Side-chain substitutions in an antibody Fv directed at a RelE/ParE family toxin

The starting design was an antibody Fv modelled against a bacterial RelE/ParE family toxin from a type II toxin-antitoxin system. All structures and binding outcomes described here were computed, and none came from an experiment.

Target sequence: MDIVIESTSGFEKDLDQLGKDDKAITVKKINDCASLFPTQKKHVYRKLHRFPLLSGLNGYESSLYTLKVSQKLRVILAINEDPIFGQVIFTLFRVVKCDDLAKTYQSIAKSLYQEISHHHDREIAQLS

Starting design: VH: EVQLVESGAEVKKPGSSVKVSCKASGDTFKYHYMSWVRQAPGQGLEWMGGIIAVFGQTNYAQKFQGRVTITADESTSTAYMELSSLRSEDTAVYYCARGGSLGVRHRHGGTPMDVWGQGTTVTVSS VL: QSALTQPASVSGSLGQSVTISCTGSSSNIGGGYIVSWYQQHPGKAPNLMIYDSNRGSGVSNRFSGSKSGNTASLTISGLQAEDEADYYCSSRDSSLGYVFGGGTKLTVL

A model of the two together, with the target as the first chain:
């Protein structure tokens, strides 16, 4: 099982704003999850948290998670177990303070899922 | 609403190359799996390959490996498919199609292609 | 040739129901991969109708999908003239990427 870790520009910007110790622990916690995933997948998922979405995903399930990396810092990431490419892809979106977590998570979720949930709502309106 | 708008029809000579573009409207392009599917006259649909736009990661159908190149420019929300060493049997309509998104669980594998471009006719003749 | 087998044609009368079958193998449908169904009118792009038991955007509830073992089915109830089209099933395949069925021409009588 190949694990691929990909960063967005937003994550790289957040990471560059962290002090040396916070950056190191953030990278370590992410790498720890990735190294455990092939043999302890259920354990890794139990460390992750999802927020409730504002709208449904038309029969799909979200894989957008938050990961605690310290008392004050959280990483927002997606995990795609993508059989098409034969890889597991960790997509790192942001690393933020706890106080900013809920807002940031919902902003990312809106960006990722707006067209999925929007199409479902329009389907109902069009049929009526 | 997401739309995929493809480049115009092409007439090409055997041995040349064609590059078809696919511009997405809307705000979810870069995190979606984008596919290219072709349909020869009177024939069915044939998957050629796909890309995850934001990372440039590709997968190609074995039949087209070595002749097809799929790329994406997330800053312009445009995917490209280039097919080289064209033959008369490459005459077809070429579709781009949007598949699944990053951050969506694919427990059963695969993703539906929920948005399609209008198609680009490529004619290969001497 | 095609990894997924569909009948070449089916027909039904206005107001009736038809079912289109799509048979694959353990490397695709039988492996539990999502099965999608696309409708294509002449000269138009394909349109997603069904993925497993879910309907695509804007799709009438007259369309439904099911699968069991290596076989998926698209059922269209209350047939209307506009349902006359070609229908393609599709699935992920463990080695081939995405595969399509050969297509089924639906004629509404």

Numbering is sequential along each chain and follows no antibody scheme. Binder residues are marked VH or VL, and unmarked residues belong to the target.

VH supplied most of the starting interface. Its CDR-H3 hydrogen-bonded to Glu61, Ser63, Asn80 and Tyr113 and lay against Tyr60. Side chains from both chains surrounded Ile84 and Phe85, while VH Tyr31 rested on Phe93 and Leu112.

Trial 1. Following substitution of VL arginine 92 to tyrosine, predicted binding was essentially unaltered. At this CDR-L3 position, both residues hydrogen-bonded to the Pro83 backbone and lay against Ile84. The ring added packing on Pro83, but VL Tyr98 lost contact with Ile84, perhaps cancelling the gain. The starting design was retained.

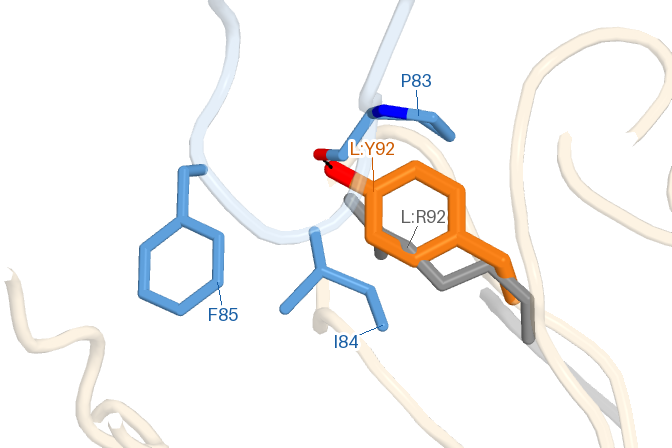
VL arginine 92 (gray) to tyrosine (orange), with target Pro83, Ile84 and Phe85 (blue). These views use one predicted model apiece and draw its polar contacts as dashes; some don't hold up in repeat predictions, and the text doesn't count them.

Trial 2. When the binder took on VH glutamine 57 to leucine, the result was an improvement in predicted binding. The CDR-H2 glutamine had contacted Phe85 and hydrogen-bonded to Gln87, whereas leucine lay against Glu6. Elsewhere, VH Arg105 gained a salt bridge with Glu81 and contact with Ser63, and VL Ser57 hydrogen-bonded to His119, so the benefit may have been partly indirect. The substitution was carried forward.

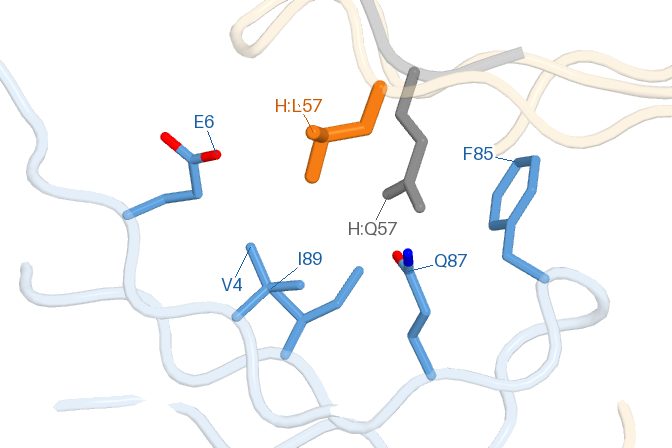
VH glutamine 57 to leucine, with target Glu6, Phe85, Gln87 and Ile89.

Trial 3. The VH glycine 103 to isoleucine variant was assessed next, and its predicted binding was weaker than that of the best design so far. Isoleucine reached Leu64, Phe93 and Leu112 from CDR-H3 and kept the backbone pairing with Ser63, but lost glycine's hydrogen bonds to the side chains of Ser63, Asn80 and Tyr113. VH Val104 also lost its bond to Asn80. The added bulk probably hindered the backbone's close approach, and glycine was retained.

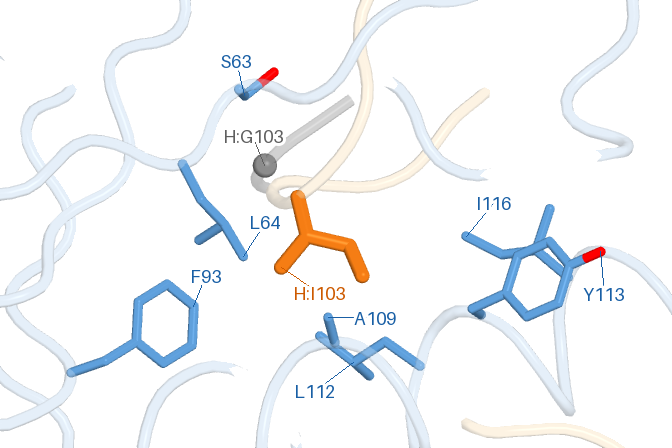
VH glycine 103 to isoleucine, with target Ser63, Leu64, Phe93, Leu112 and Tyr113.

Trial 4. Introduced into the best design so far, VH leucine 102 to arginine produced a large loss in predicted binding. The CDR-H3 leucine had rested on Asn80 and Thr91. Arginine instead formed a salt bridge with Glu12, with the Fv docked differently. The original site apparently could not accommodate a long, charged side chain, and the substitution was discarded.

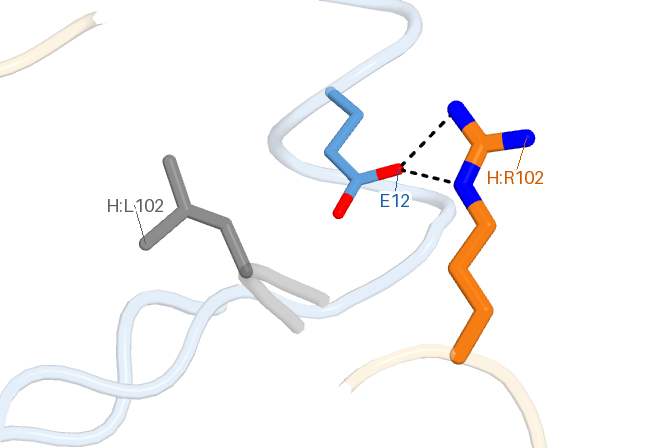
VH leucine 102 to arginine, with target Glu12 and the earlier binder superimposed on the new pose.

Trial 5. Following substitution of VH isoleucine 52 to leucine, predicted binding was sharply reduced. Isoleucine in CDR-H2 had packed against Phe85, but leucine only grazed Phe85 and Ile89, and the Fv shifted. Since these side chains share size and hydrophobicity, the fit probably depended on where they branch. Isoleucine was kept.

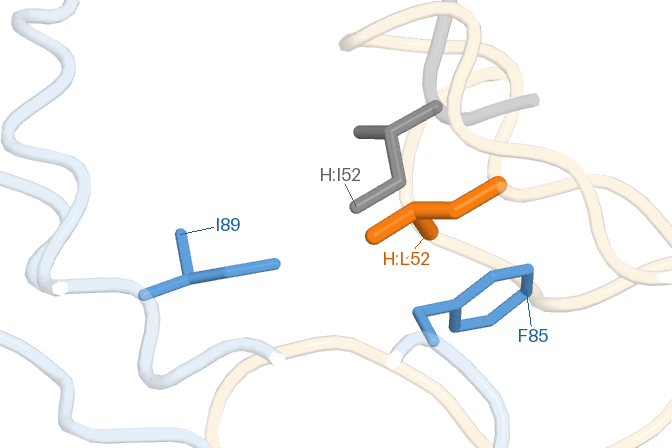
VH isoleucine 52 to leucine, with target Phe85 and Ile89.

Trial 6. When the binder took on VH tyrosine 31 to proline, the result was a large loss of predicted binding. The tyrosine had covered Phe93 and Leu112, whereas proline made no lasting contact, and VH Asp27 came close to the similarly charged Glu115. Removing the aromatic ring probably exposed this hydrophobic patch, and proline may also have distorted CDR-H1. The change was dropped.

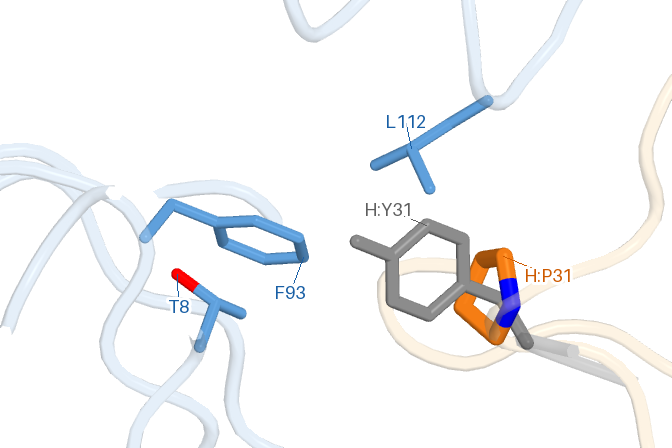
VH tyrosine 31 to proline, with target Thr8, Phe93 and Leu112.

Trial 7. The next variant combined VH glycine 50 to isoleucine with VL arginine 92 to tyrosine, and its predicted binding was stronger than that of the best design so far. The CDR-H2 glycine had scarcely reached Phe85, while isoleucine packed against both Ile84 and Phe85. The VL arginine, by then salt-bridged to Asp82, gave way to a ring lying on Pro83 and Ile84. Fuller enclosure of this hydrophobic stretch plausibly explained the gain. The tyrosine had been neutral in trial 1, but the isoleucine was never tested alone, so the two may have cooperated. Both were carried forward.

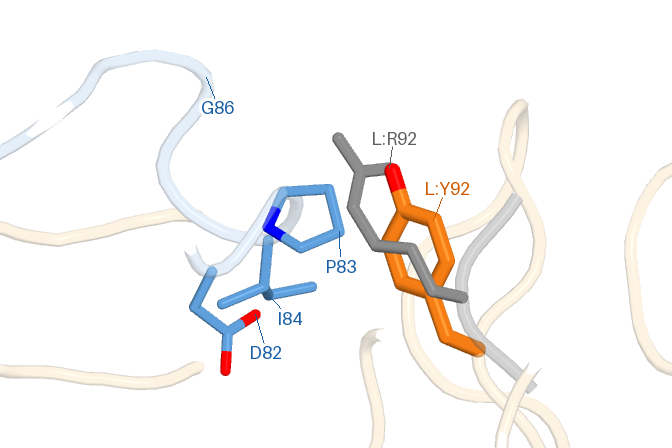
VL arginine 92 to tyrosine, with target Asp82, Pro83 and Ile84.

Trial 8. Introduced together, VH glycine 26 to aspartate and VL asparagine 54 to arginine produced a loss in predicted binding. Both original residues had only brushed the target. The CDR-H1 aspartate placed a negative charge near Glu115. The CDR-L2 arginine hydrogen-bonded to the Gly59 backbone, but VL Tyr51 lost its bond to the Asn58 backbone. Either repulsion or the lost bond could have contributed, and neither substitution was kept.

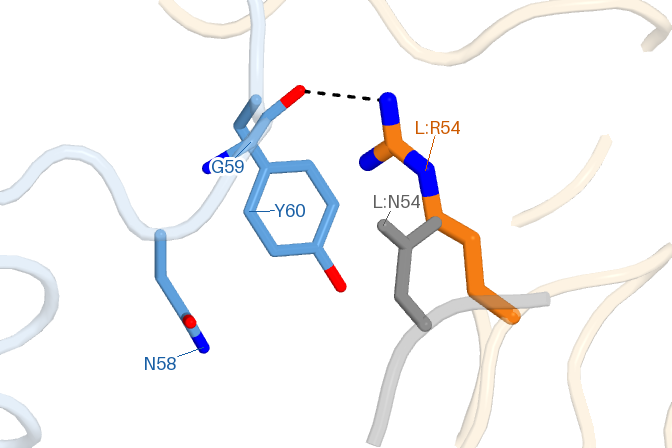
VL asparagine 54 to arginine, with target Asn58, Gly59 and Tyr60.

Trial 9. Following substitution of VH tyrosine 33 to phenylalanine and VL tyrosine 98 to glutamate, predicted binding was about the same. The CDR-H1 ring stayed on Phe85 but lost its hydrogen bond to Asn80 and contact with Asp82. The CDR-L3 glutamate hardly reached Ile84, where tyrosine had packed. New contacts, including VH Asn59 with Ile84 and VH Val104 with Ile116, may have compensated. The pair was not adopted.

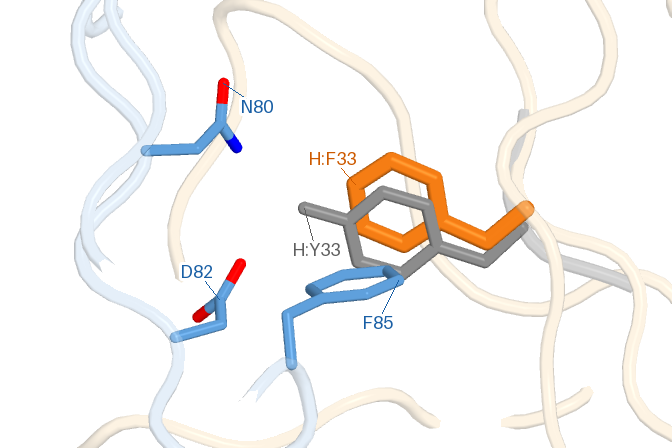
VH tyrosine 33 to phenylalanine, with target Asn80, Asp82 and Phe85.

Trial 10. When the binder took on VH leucine 102 to asparagine and VH glycine 103 to threonine, the result was a large loss of predicted binding. The original pair had packed against Asn80 and hydrogen-bonded to Ser63, Asn80 and Tyr113. The variant could not be placed reliably on the target, leaving no new contacts to explain the loss, and it was discarded.

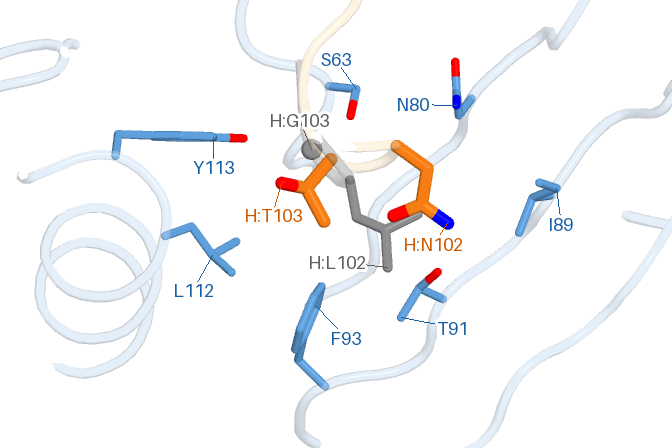
VH leucine 102 to asparagine and VH glycine 103 to threonine, with target Ser63, Asn80 and Tyr113.

Trial 11. For the variant carrying VH arginine 105 to asparagine and VH glycine 109 to arginine, both in CDR-H3, predicted binding was far weaker than that of the best design so far. Asparagine preserved the backbone pairing with Glu61 and contacted Tyr60, but forfeited the Glu61 salt bridge. The new arginine, like the glycine, merely skimmed Pro83. The missing charge pair and a stiffer loop were both plausible causes, and neither change was retained.

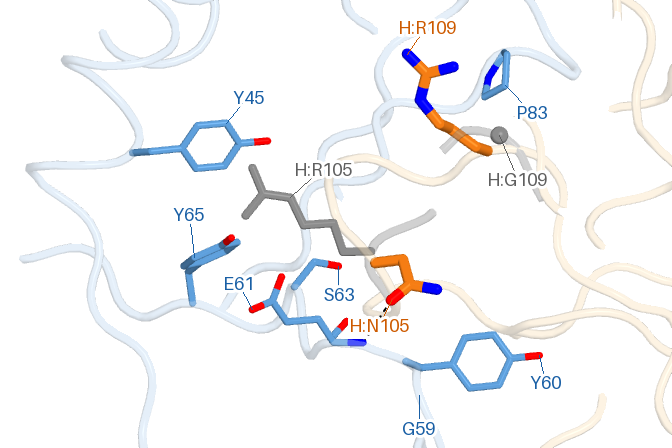
VH arginine 105 to asparagine and VH glycine 109 to arginine, with target Tyr60, Glu61 and Pro83.

Trial 12. Introduced into the best design so far, VH valine 104 to asparagine and VL tyrosine 51 to glutamine produced a large loss in predicted binding. Asparagine kept valine's CDR-H3 contacts but set a polar amide against Tyr60 and Tyr113. In the VL framework, glutamine lost tyrosine's packing against Tyr60 and its bond to the Asn58 backbone. Either change may have weakened the nonpolar cover around Tyr60, and both were dropped.

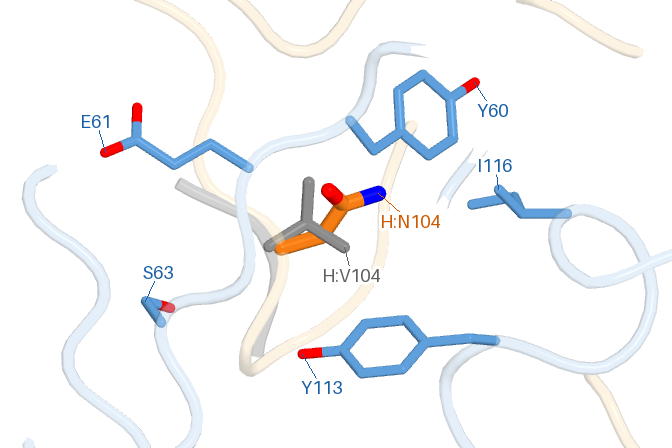
VH valine 104 to asparagine, with target Tyr60, Ser63 and Tyr113.

Trial 13. Following substitution of VH phenylalanine 55 to arginine and VH leucine 102 to glutamine, predicted binding was greatly reduced. The CDR-H2 ring had lain across Glu6, Ile89 and Thr91. Arginine still touched Ile89 and bonded to Asp82 and Gln87, while glutamine only grazed Asn80, where leucine had packed. The Fv shifted, and VH Tyr31 left Phe93 and Leu112. The new polar bonds apparently could not replace the lost packing, and the pair was rejected.

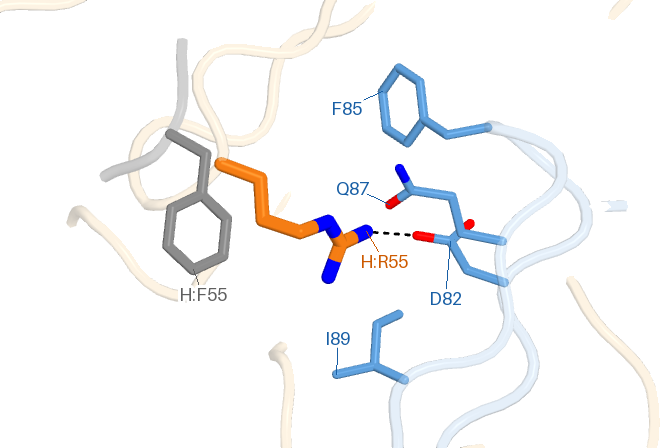
VH phenylalanine 55 to arginine, with target Asp82, Gln87 and Ile89 and the earlier binder superimposed on the new pose.

Trial 14. When the binder took on VH leucine 102 to tyrosine, the result was a large loss of predicted binding. No dependable binding arrangement emerged, so contacts could not explain the outcome, although the ring may have been too large for leucine's place against Asn80. Leucine was retained.

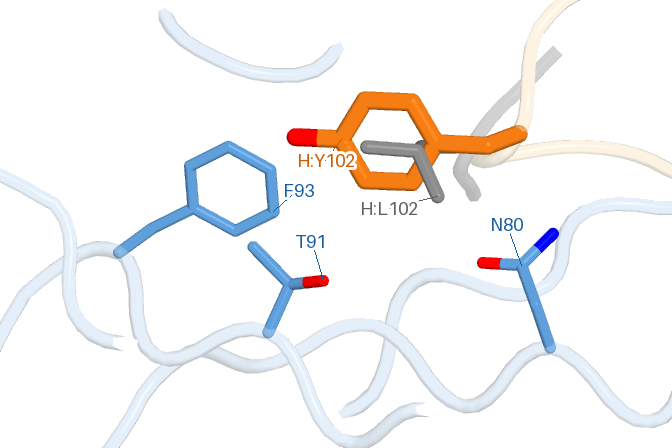
VH leucine 102 to tyrosine, with target Asn80, Thr91 and Phe93.

The best design overall came from trial 7 and carried VH glycine 50 to isoleucine, VH glutamine 57 to leucine and VL arginine 92 to tyrosine. Its interface was modelled with confidence, and its predicted binding was far better than that of the starting design.

Final design: VH: EVQLVESGAEVKKPGSSVKVSCKASGDTFKYHYMSWVRQAPGQGLEWMGIIIAVFGLTNYAQKFQGRVTITADESTSTAYMELSSLRSEDTAVYYCARGGSLGVRHRHGGTPMDVWGQGTTVTVSS VL: QSALTQPASVSGSLGQSVTISCTGSSSNIGGGYIVSWYQQHPGKAPNLMIYDSNRGSGVSNRFSGSKSGNTASLTISGLQAEDEADYYCSSYDSSLGYVFGGGTKLTVL

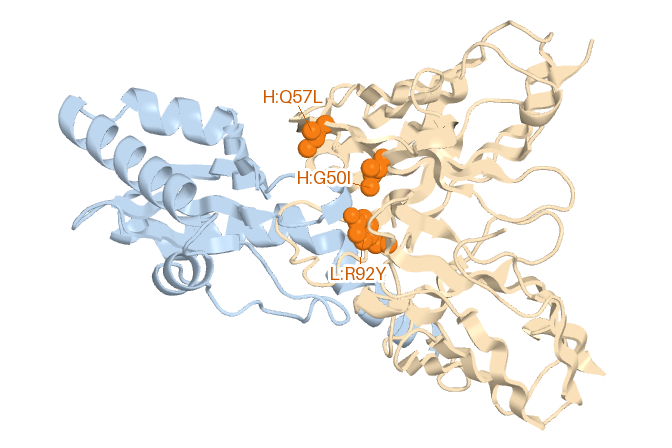
The final complex, with the target in pale blue, the binder in pale orange and the substituted side chains as orange spheres.

Taken together, the predictions favored closely fitted hydrophobic side chains around Pro83, Ile84 and Phe85: isoleucine at VH 50 together with tyrosine at VL 92, isoleucine at VH 52 and leucine at VH 57. They also favored an aromatic ring at VH 31 over Phe93 and Leu112. In CDR-H3, they preferred a medium-sized nonpolar leucine at VH 102 and glycine at VH 103, whose backbone bonded to Ser63, Asn80 and Tyr113.

Paired substitutions gave less direct support for VH Val104 and VL Tyr51 against Tyr60, VH Phe55 over Ile89 and Thr91, and a positive charge at VH 105 beside Glu61. The VH Tyr33 hydroxyl and the VL Tyr98 ring appeared dispensable when changed together. The predictions argued against bulk at VH 103, charged or aromatic residues at VH 102, altered branching at VH 52 and, more tentatively, added negative charge near Glu115 or polar replacements for nonpolar packing.